# Reading a minibinder interface on DinB

The starting design is an 82-residue minibinder that lays four strands and their loops against a largely helical face of its target, the damage-inducible protein DinB.

Target sequence: MRTARRLLLFTLTGTRKLHTWTYSSLSLVLDHLSTIPEEEYVRALPGFGLPTLRAQVIHIFNCEAFWIHTLQAARFKDEDAANWPTISDARLLQSRVGANTLAYLSGLTDEQLNTDTTLHFPDGDTAIRTPALILHHVLTHAFHHKGQIVSMCRTLGYPAPDTDLNQFE

Starting binder sequence: NDEDEEIVEEIQDMVENDEDGTVHDETYIENDDDDITEIIYFFTDDDGNEYTAVFAYDKDGKLLRVLLFDDDLEEVFQWKAN

In silico complex, binder last:
Amino acid sequence: MRTARRLLLFTLTGTRKLHTWTYSSLSLVLDHLSTIPEEEYVRALPGFGLPTLRAQVIHIFNCEAFWIHTLQAARFKDEDAANWPTISDARLLQSRVGANTLAYLSGLTDEQLNTDTTLHFPDGDTAIRTPALILHHVLTHAFHHKGQIVSMCRTLGYPAPDTDLNQFE
Amino acid sequence: NDEDEEIVEEIQDMVENDEDGTVHDETYIENDDDDITEIIYFFTDDDGNEYTAVFAYDKDGKLLRVLLFDDDLEEVFQWKAN
Repeated sequence: MRTARRLLLFTLTGTRKLHTWTYSSLSLVLDHLSTIPEEEYVRALPGFGLPTLRAQVIHIFNCEAFWIHTLQAARFKDEDAANWPTISDARLLQSRVGANTLAYLSGLTDEQLNTDTTLHFPDGDTAIRTPALILHHVLTHAFHHKGQIVSMCRTLGYPAPDTDLNQFE
Repeated sequence: NDEDEEIVEEIQDMVENDEDGTVHDETYIENDDDDITEIIYFFTDDDGNEYTAVFAYDKDGKLLRVLLFDDDLEEVFQWKAN
């Protein structure tokens, strides 16, 4: 009879910690953006599919909200960046989206985090994914766009401070 | 326990009745598979502390769970119905 505890690929504790570190990093980005002239937040830069800092910021949270709503089998509607014009609005969106993700995780076990679930997309397509994969997709996607935001800030003449995770406990 | 239920009532007073708090954002999330409705409140108490609360309800309107997060999104309170 096997008595060893099953080793899980990911844990809720680790996933919540990575989410917290990611959000601390995004908060440093928002802090920096709050110090630049307001017109720069909405200035279009060439060479980016999301051409303004605002579009980039709102997209990060839309992506997280989309995937978590999909895991919840809840309807989702993208937030239009024009309805969230300021950094204060972005902080409200950050708090709303982050709290929903943490509430979703609080309803899971470590086993469920690593178990396939069927996702239903608005177009009627389905996919089979683990909640762990979705959370890692969301968080790495946030870092992908954070990198573009940092590059845009340098291009605008307002280089961002260090936002790497290695500074957090 | 009775202390936790009193805390839930205090949070409800702030977010539902505007007593000792101010709500700045309120949104609804409906989970069609489980007939769960979540309401998410971003609010400040009278001391200026910022919180985000998540209230989950079943299809009959029974409150199932409350989570409270501080401005760093650390969980500072949780409650579940039996």

The binder's strands cover the target helix running from Leu92 to Ala103, and the loop after strand 1 meets the target around Gln72 and Ala73. All structures and binding effects here come from calculation, not experiment.

Each variant mutates the binder and is compared with its parent, the best design up to that point.

## The loop after strand 1 and the central sheet

What happens with leucine in place of loop residue Asp32 and glutamate in place of Ala56 on strand 3?

Prediction: The variant ranks higher and becomes the parent. Leu32 keeps the backbone hydrogen bond to target Ala73, position 56 has no steady contact before or after, and binder Arg65 gains a hydrogen bond to target Ser106. Neither mutation can be credited alone.

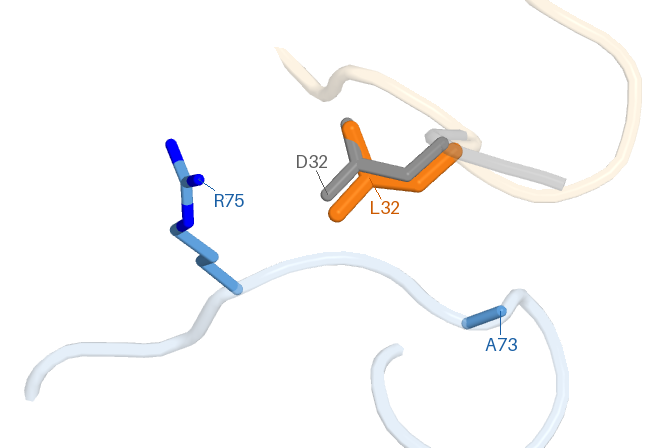
Leucine in place of Asp32 near target Ala73 and Arg75, with the old side chain gray, the new one orange and target residues blue. The close-ups each come from a single predicted structure, whose polar contacts are dashed; the text counts only contacts that most of the models share.

What about isoleucine in place of Glu30 on strand 1, with leucine in place of Val54 on strand 3?

Prediction: This is a far poorer predicted binder. Position 30 still only grazes the target, while Leu54 keeps target Ala103 but loses Ala99. Binder Asp25 loses its salt bridge to target Arg96, and the loop its backbone bond to target Ala73, suggesting a wider shift that either mutation might cause.

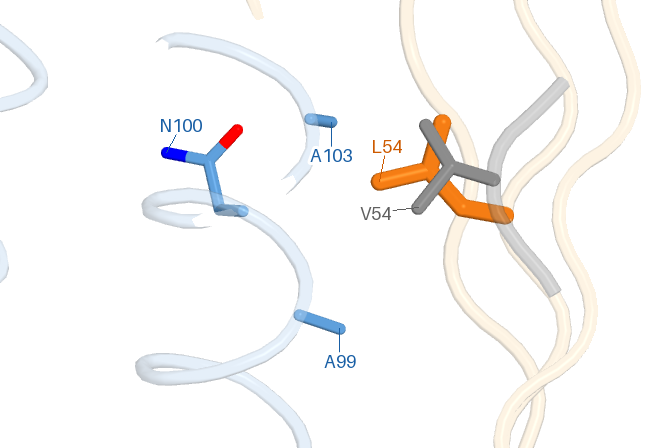
Leucine in place of Val54, with target Ala99, Asn100 and Ala103.

How does valine in place of Leu67 on strand 4 fare?

Prediction: It ranks lower. Leucine rests against target Ala103, which the shorter valine apparently cannot reach. Binder Phe69 picks up that contact, but in this parent the exchange falls short.

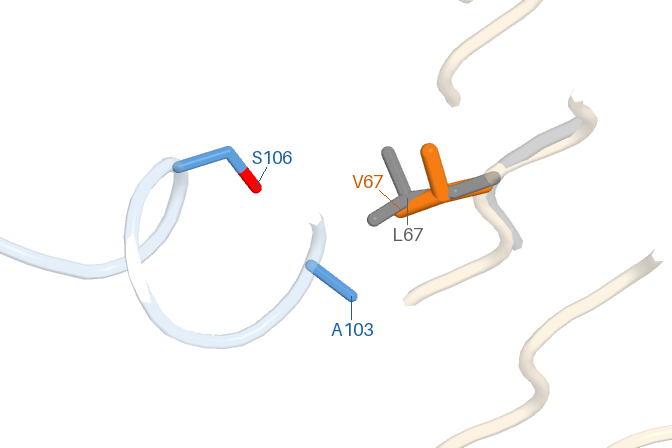
Valine in place of Leu67, with target Ala103 and Ser106.

What does valine in place of Phe42 on strand 2 do?

Prediction: The mutation is expected to help and is carried forward. Valine still packs against target Leu92 and Ser95, while binder His24 now reaches target Leu92 and binder Ile40 reaches target Arg96. Removing the bulky ring may let the sheet settle closer to the helix.

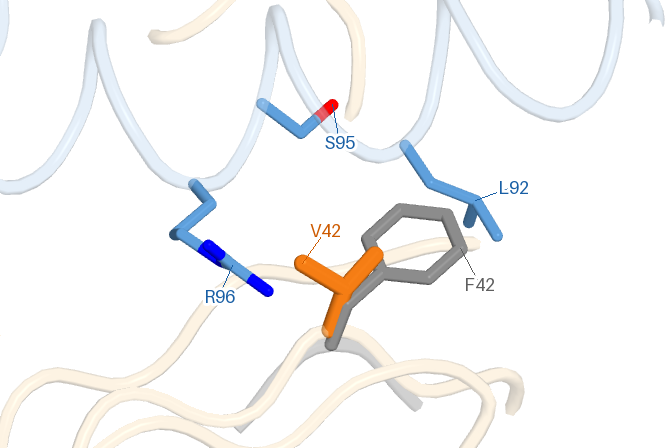
Valine in place of Phe42, with target Leu92, Ser95 and Arg96.

And valine in place of Ile40, on the same strand?

Prediction: The ranking holds steady, so the parent stays. One carbon smaller, valine keeps target Arg96 but lets go of Asn100. A new hydrogen bond from binder Thr27 to target Arg96 may offset the loss.

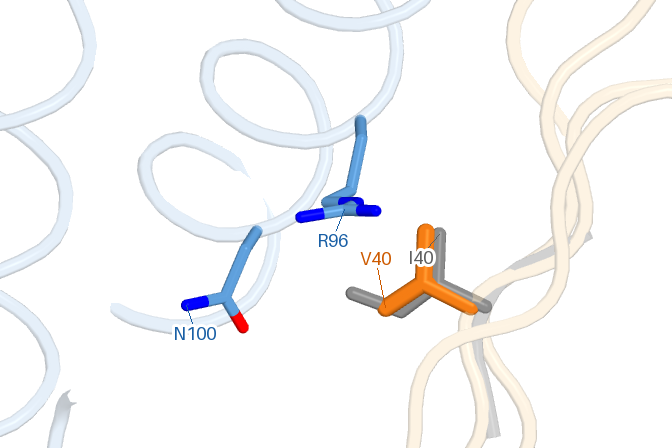
Valine in place of Ile40, with target Arg96 and Asn100.

What follows from serine in place of loop residue Asn31 and isoleucine in place of Val54?

Prediction: The variant ranks level with its parent. Position 31 trades a hydrogen bond to the backbone of target Gln72 for a backbone-mediated one with target Arg75. Ile54 keeps target Ala99 but loses Ala103, so the extra carbon brings no extra packing.

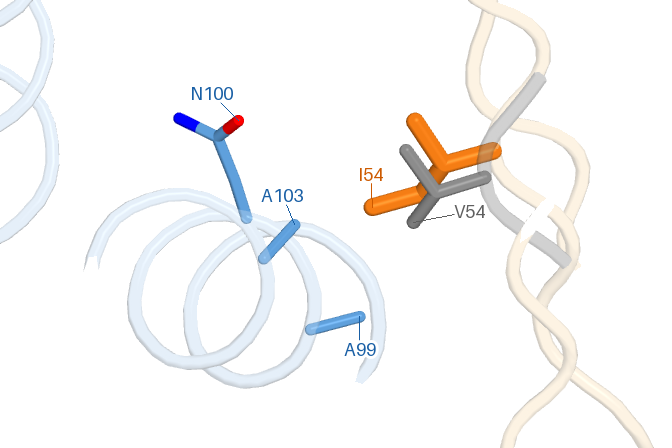
Isoleucine in place of Val54, with target Ala99, Asn100 and Ala103.

How about methionine in place of Asn31 and alanine in place of Ile40?

Prediction: Together they are expected to hurt. Methionine lies against target Gln72 without asparagine's hydrogen bond, and binder Glu38 also loses its bond to that residue. Ala40 reaches neither target Arg96 nor Asn100. A gap at position 40 is a plausible cause, though it is not tested alone.

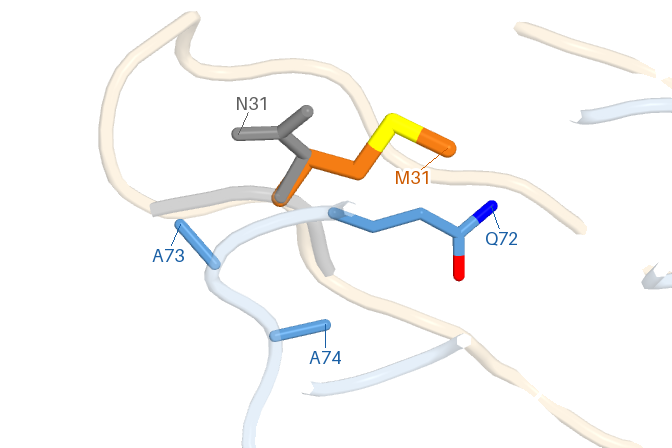
Methionine in place of Asn31, with target Gln72, Ala73 and Ala74.

## The rim and strand 2

Does aspartate in place of Glu50 on strand 3 matter?

Prediction: The ranking is essentially unchanged. Glutamate only brushes target Leu92 and Ser95, and the shorter aspartate makes no lasting contact, so little seems to be at stake.

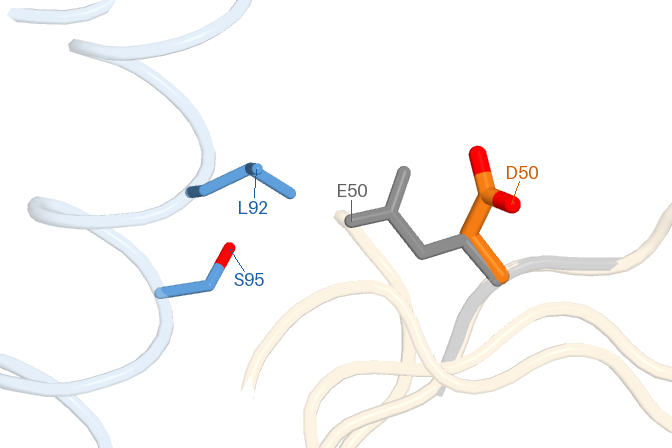
Aspartate in place of Glu50, with target Leu92 and Ser95.

What comes of tyrosine in place of Asn31?

Prediction: It is neither a better nor a poorer predicted binder. Tyrosine packs and hydrogen-bonds with target Gln72, and binder Glu30 gains a salt bridge and backbone bond with target Arg75. Binder Glu38 loses its bond to target Gln72, so gains and losses may cancel.

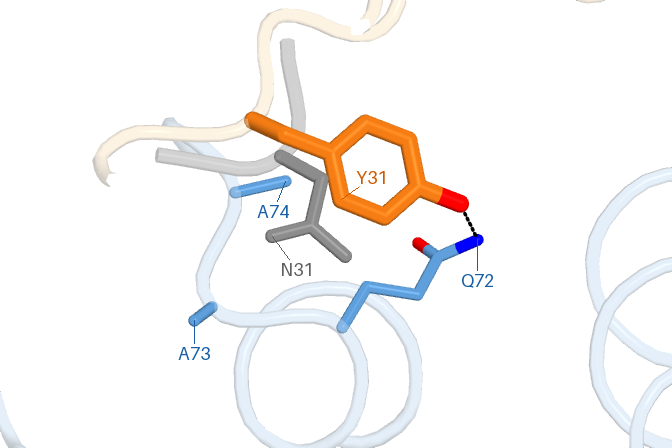
Tyrosine in place of Asn31, with target Gln72, Ala73 and Ala74.

How does strand 2 respond to aspartate in place of Glu38 and tyrosine in place of Ile40?

Prediction: The variant ranks much lower. Asp38 loses the hydrogen bond to target Gln72. Tyr40 adds packing with target Ala99 and a hydrogen bond to target Asn100, but binder Val54 loses target Ala99 and Ala103, and binder Arg65 its bond to the latter's backbone. The ring may prop the sheet away from the helix, although Asp38 could share the blame.

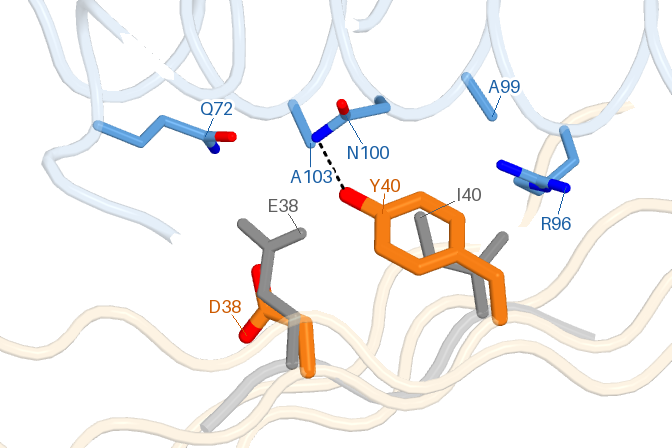
Tyrosine in place of Ile40 and aspartate in place of Glu38, with target Gln72, Arg96, Ala99 and Asn100.

## The loops on either side of the sheet

What is the effect of isoleucine in place of Leu73, in the loop after strand 4?

Prediction: The two designs rank alike. Leucine touches target Tyr23, Gly98 and Ala99, whereas isoleucine, branching nearer the backbone, settles on target Ser95 and Gly98. This patch seems to accept either greasy shape.

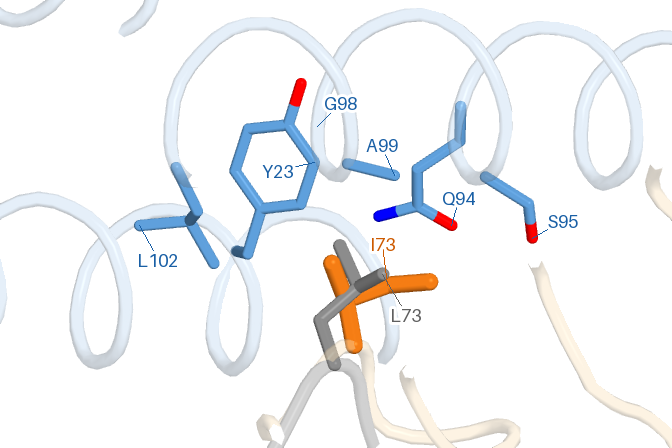
Isoleucine in place of Leu73, with target Tyr23, Ser95, Gly98 and Ala99.

What about glycine in place of loop residue Asp20 and tyrosine in place of Glu30?

Prediction: This is a better predicted binder and takes over as parent. Position 20 has no steady contact either way. Tyr30, where glutamate only skimmed the target, pairs backbone to backbone with target Arg75, which also gains a backbone bond from binder Leu32 and a salt bridge from binder Asp34. Binder Thr27 bonds to target Arg96, while binder Asn31 releases target Gln72. A better-seated loop may explain the gain, but the mutations are not separated.

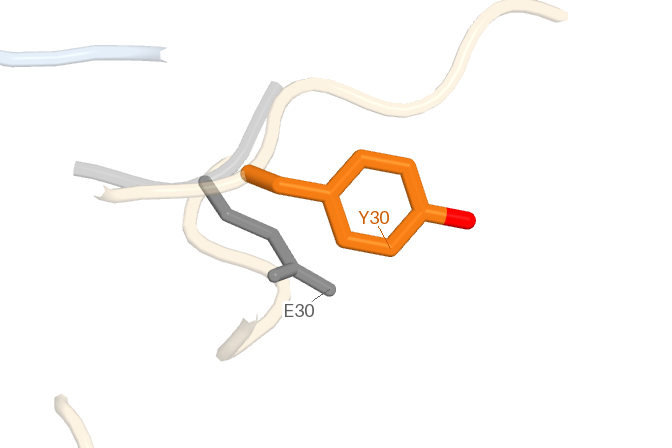
Tyrosine in place of Glu30, with no target residue near enough to be drawn.

How do methionine in place of Leu73 and serine in place of neighboring Glu74 compare?

Prediction: No real change is expected. Flexible methionine keeps target Gly98 and Ala99 and exchanges Tyr23 for Leu102, again covering the patch with a nonpolar chain. Position 74 gives up only a glancing touch on target Thr20.

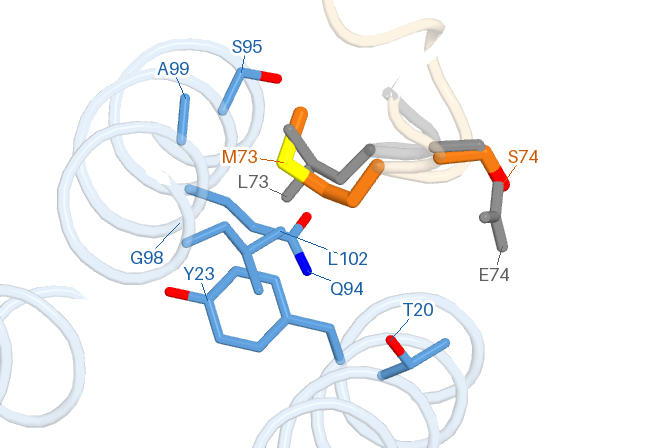
Methionine in place of Leu73 and serine in place of Glu74, with target Thr20, Tyr23, Gly98 and Leu102.

## Strand 4

How does valine in place of Leu67 fare in the current parent?

Prediction: This time it ranks about the same, and leucine stays. Valine just grazes target Ala103 and Ser106, and binder Phe69 again takes up Ala103. The contacts do not explain the different outcome, but the cost evidently depends on the surrounding design.

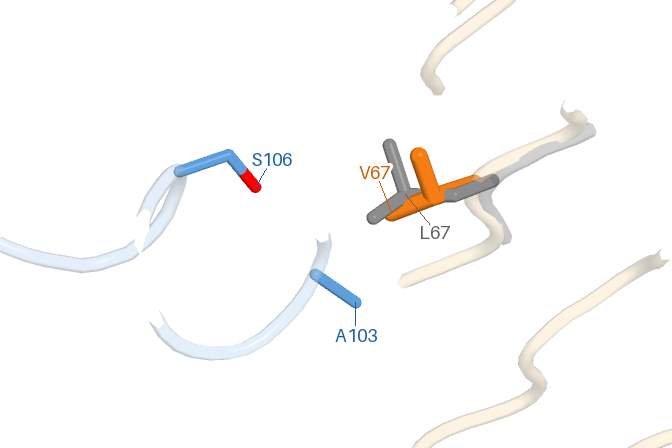
Valine in place of Leu67, with target Ala103 and Ser106.

What happens with methionine in place of Leu67 and tyrosine in place of Phe69?

Prediction: The pair leaves the ranking where it is. Met67 has only slight contact with target Ala103. Tyr69 retains the ring's packing on target Ala99 and Leu102 and adds packing and a hydrogen bond at Ala103, perhaps compensating.

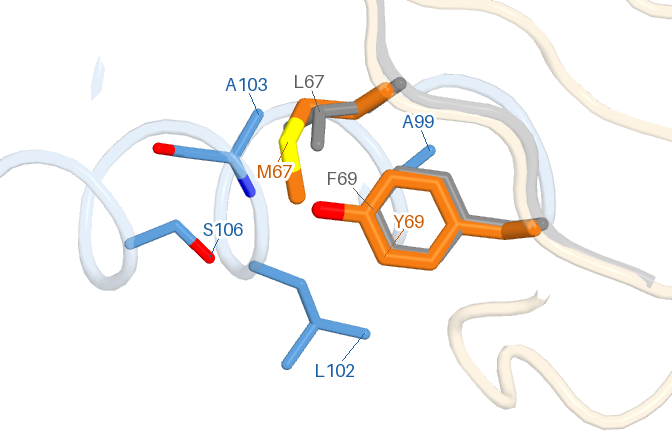
Tyrosine in place of Phe69 and methionine in place of Leu67, with target Ala99, Leu102 and Ala103.

## Around target Gln72 and Arg75

What about methionine in place of Ile29 on strand 1 and histidine in place of Arg65 on strand 4?

Prediction: The variant ties with its parent, more or less. Met29 extends the packing from target His69 to Gln72 and Ala74. The shorter His65 loses arginine's hydrogen bonds to target Ala103 and Ser106, so these are either dispensable or offset.

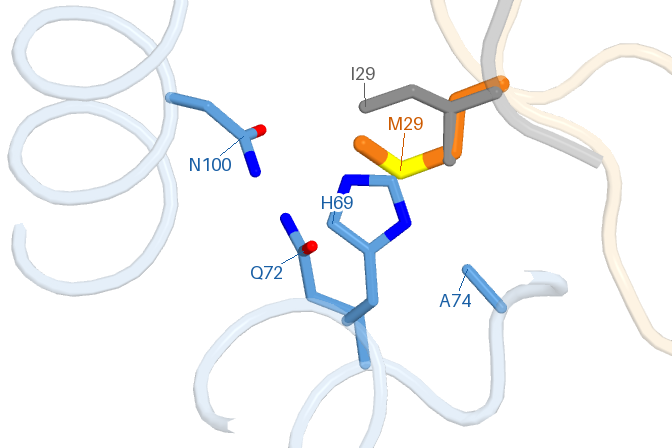
Methionine in place of Ile29, with target His69, Gln72 and Ala74.

What follows from glycine in place of Glu38 and alanine in place of loop residue Asp71?

Prediction: The combination is expected to be neutral. Glycine cannot make glutamate's hydrogen bond to target Gln72, and position 71 has no steady contact before or after. Binder Gln78 gains a bond to target Ser106. The Glu38 bond appears inessential here.

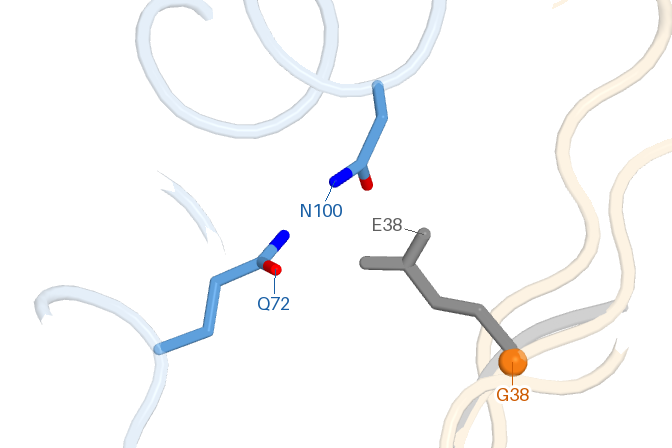
Glycine in place of Glu38, with target Gln72 and Asn100.

How does glutamate in place of Leu32 fare?

Prediction: It ranks alongside the parent, which is retained. Glu32 loses the packing and backbone bond with target Ala73 but keeps the backbone bond to target Arg75. A nonpolar side chain seems optional in this parent.

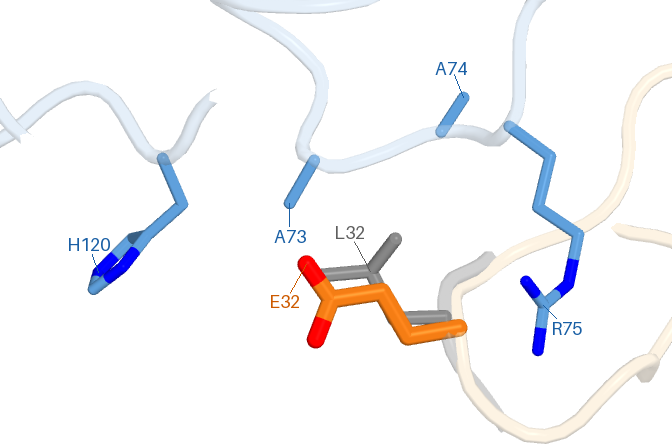
Glutamate in place of Leu32, with target Ala73, Ala74 and Arg75.

## What this face of DinB asks of a binder

The best design carries Gly20, Tyr30, Leu32, Val42 and Glu56. It ranks far higher than the start, with a confidently modelled interface.

Final binder sequence: NDEDEEIVEEIQDMVENDEGGTVHDETYIYNLDDDITEIIYVFTDDDGNEYTAVFEYDKDGKLLRVLLFDDDLEEVFQWKAN

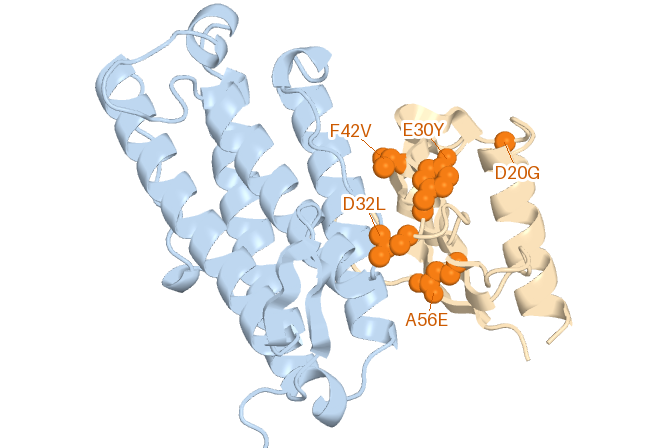
The whole final complex, with the target pale blue, the binder pale orange and side chains that differ from the start as orange spheres.

The predictions favor compact, branched, nonpolar side chains against the target helix: valine at binder position 42, isoleucine or valine at 40, and valine or isoleucine at 54. Leu67, an aromatic ring at 69 and a medium-sized nonpolar residue at 73 cover the target surface from Gly98 to Ala103.

Around this core, the favored design engages target Arg96 through binder Asp25 and Thr27, and target Arg75 through the backbone at binder positions 30 and 32 and the negative charge of Asp34. Binder positions 31, 32 and 50 tolerate some variation.

The predictions argue against phenylalanine at 42 and, depending on the parent, valine at 67. Alanine or tyrosine at 40 and leucine at 54 also warrant caution, though each appears only in a double mutant. Added contacts at one position seem to be worth little if the rest of the sheet loses its fit.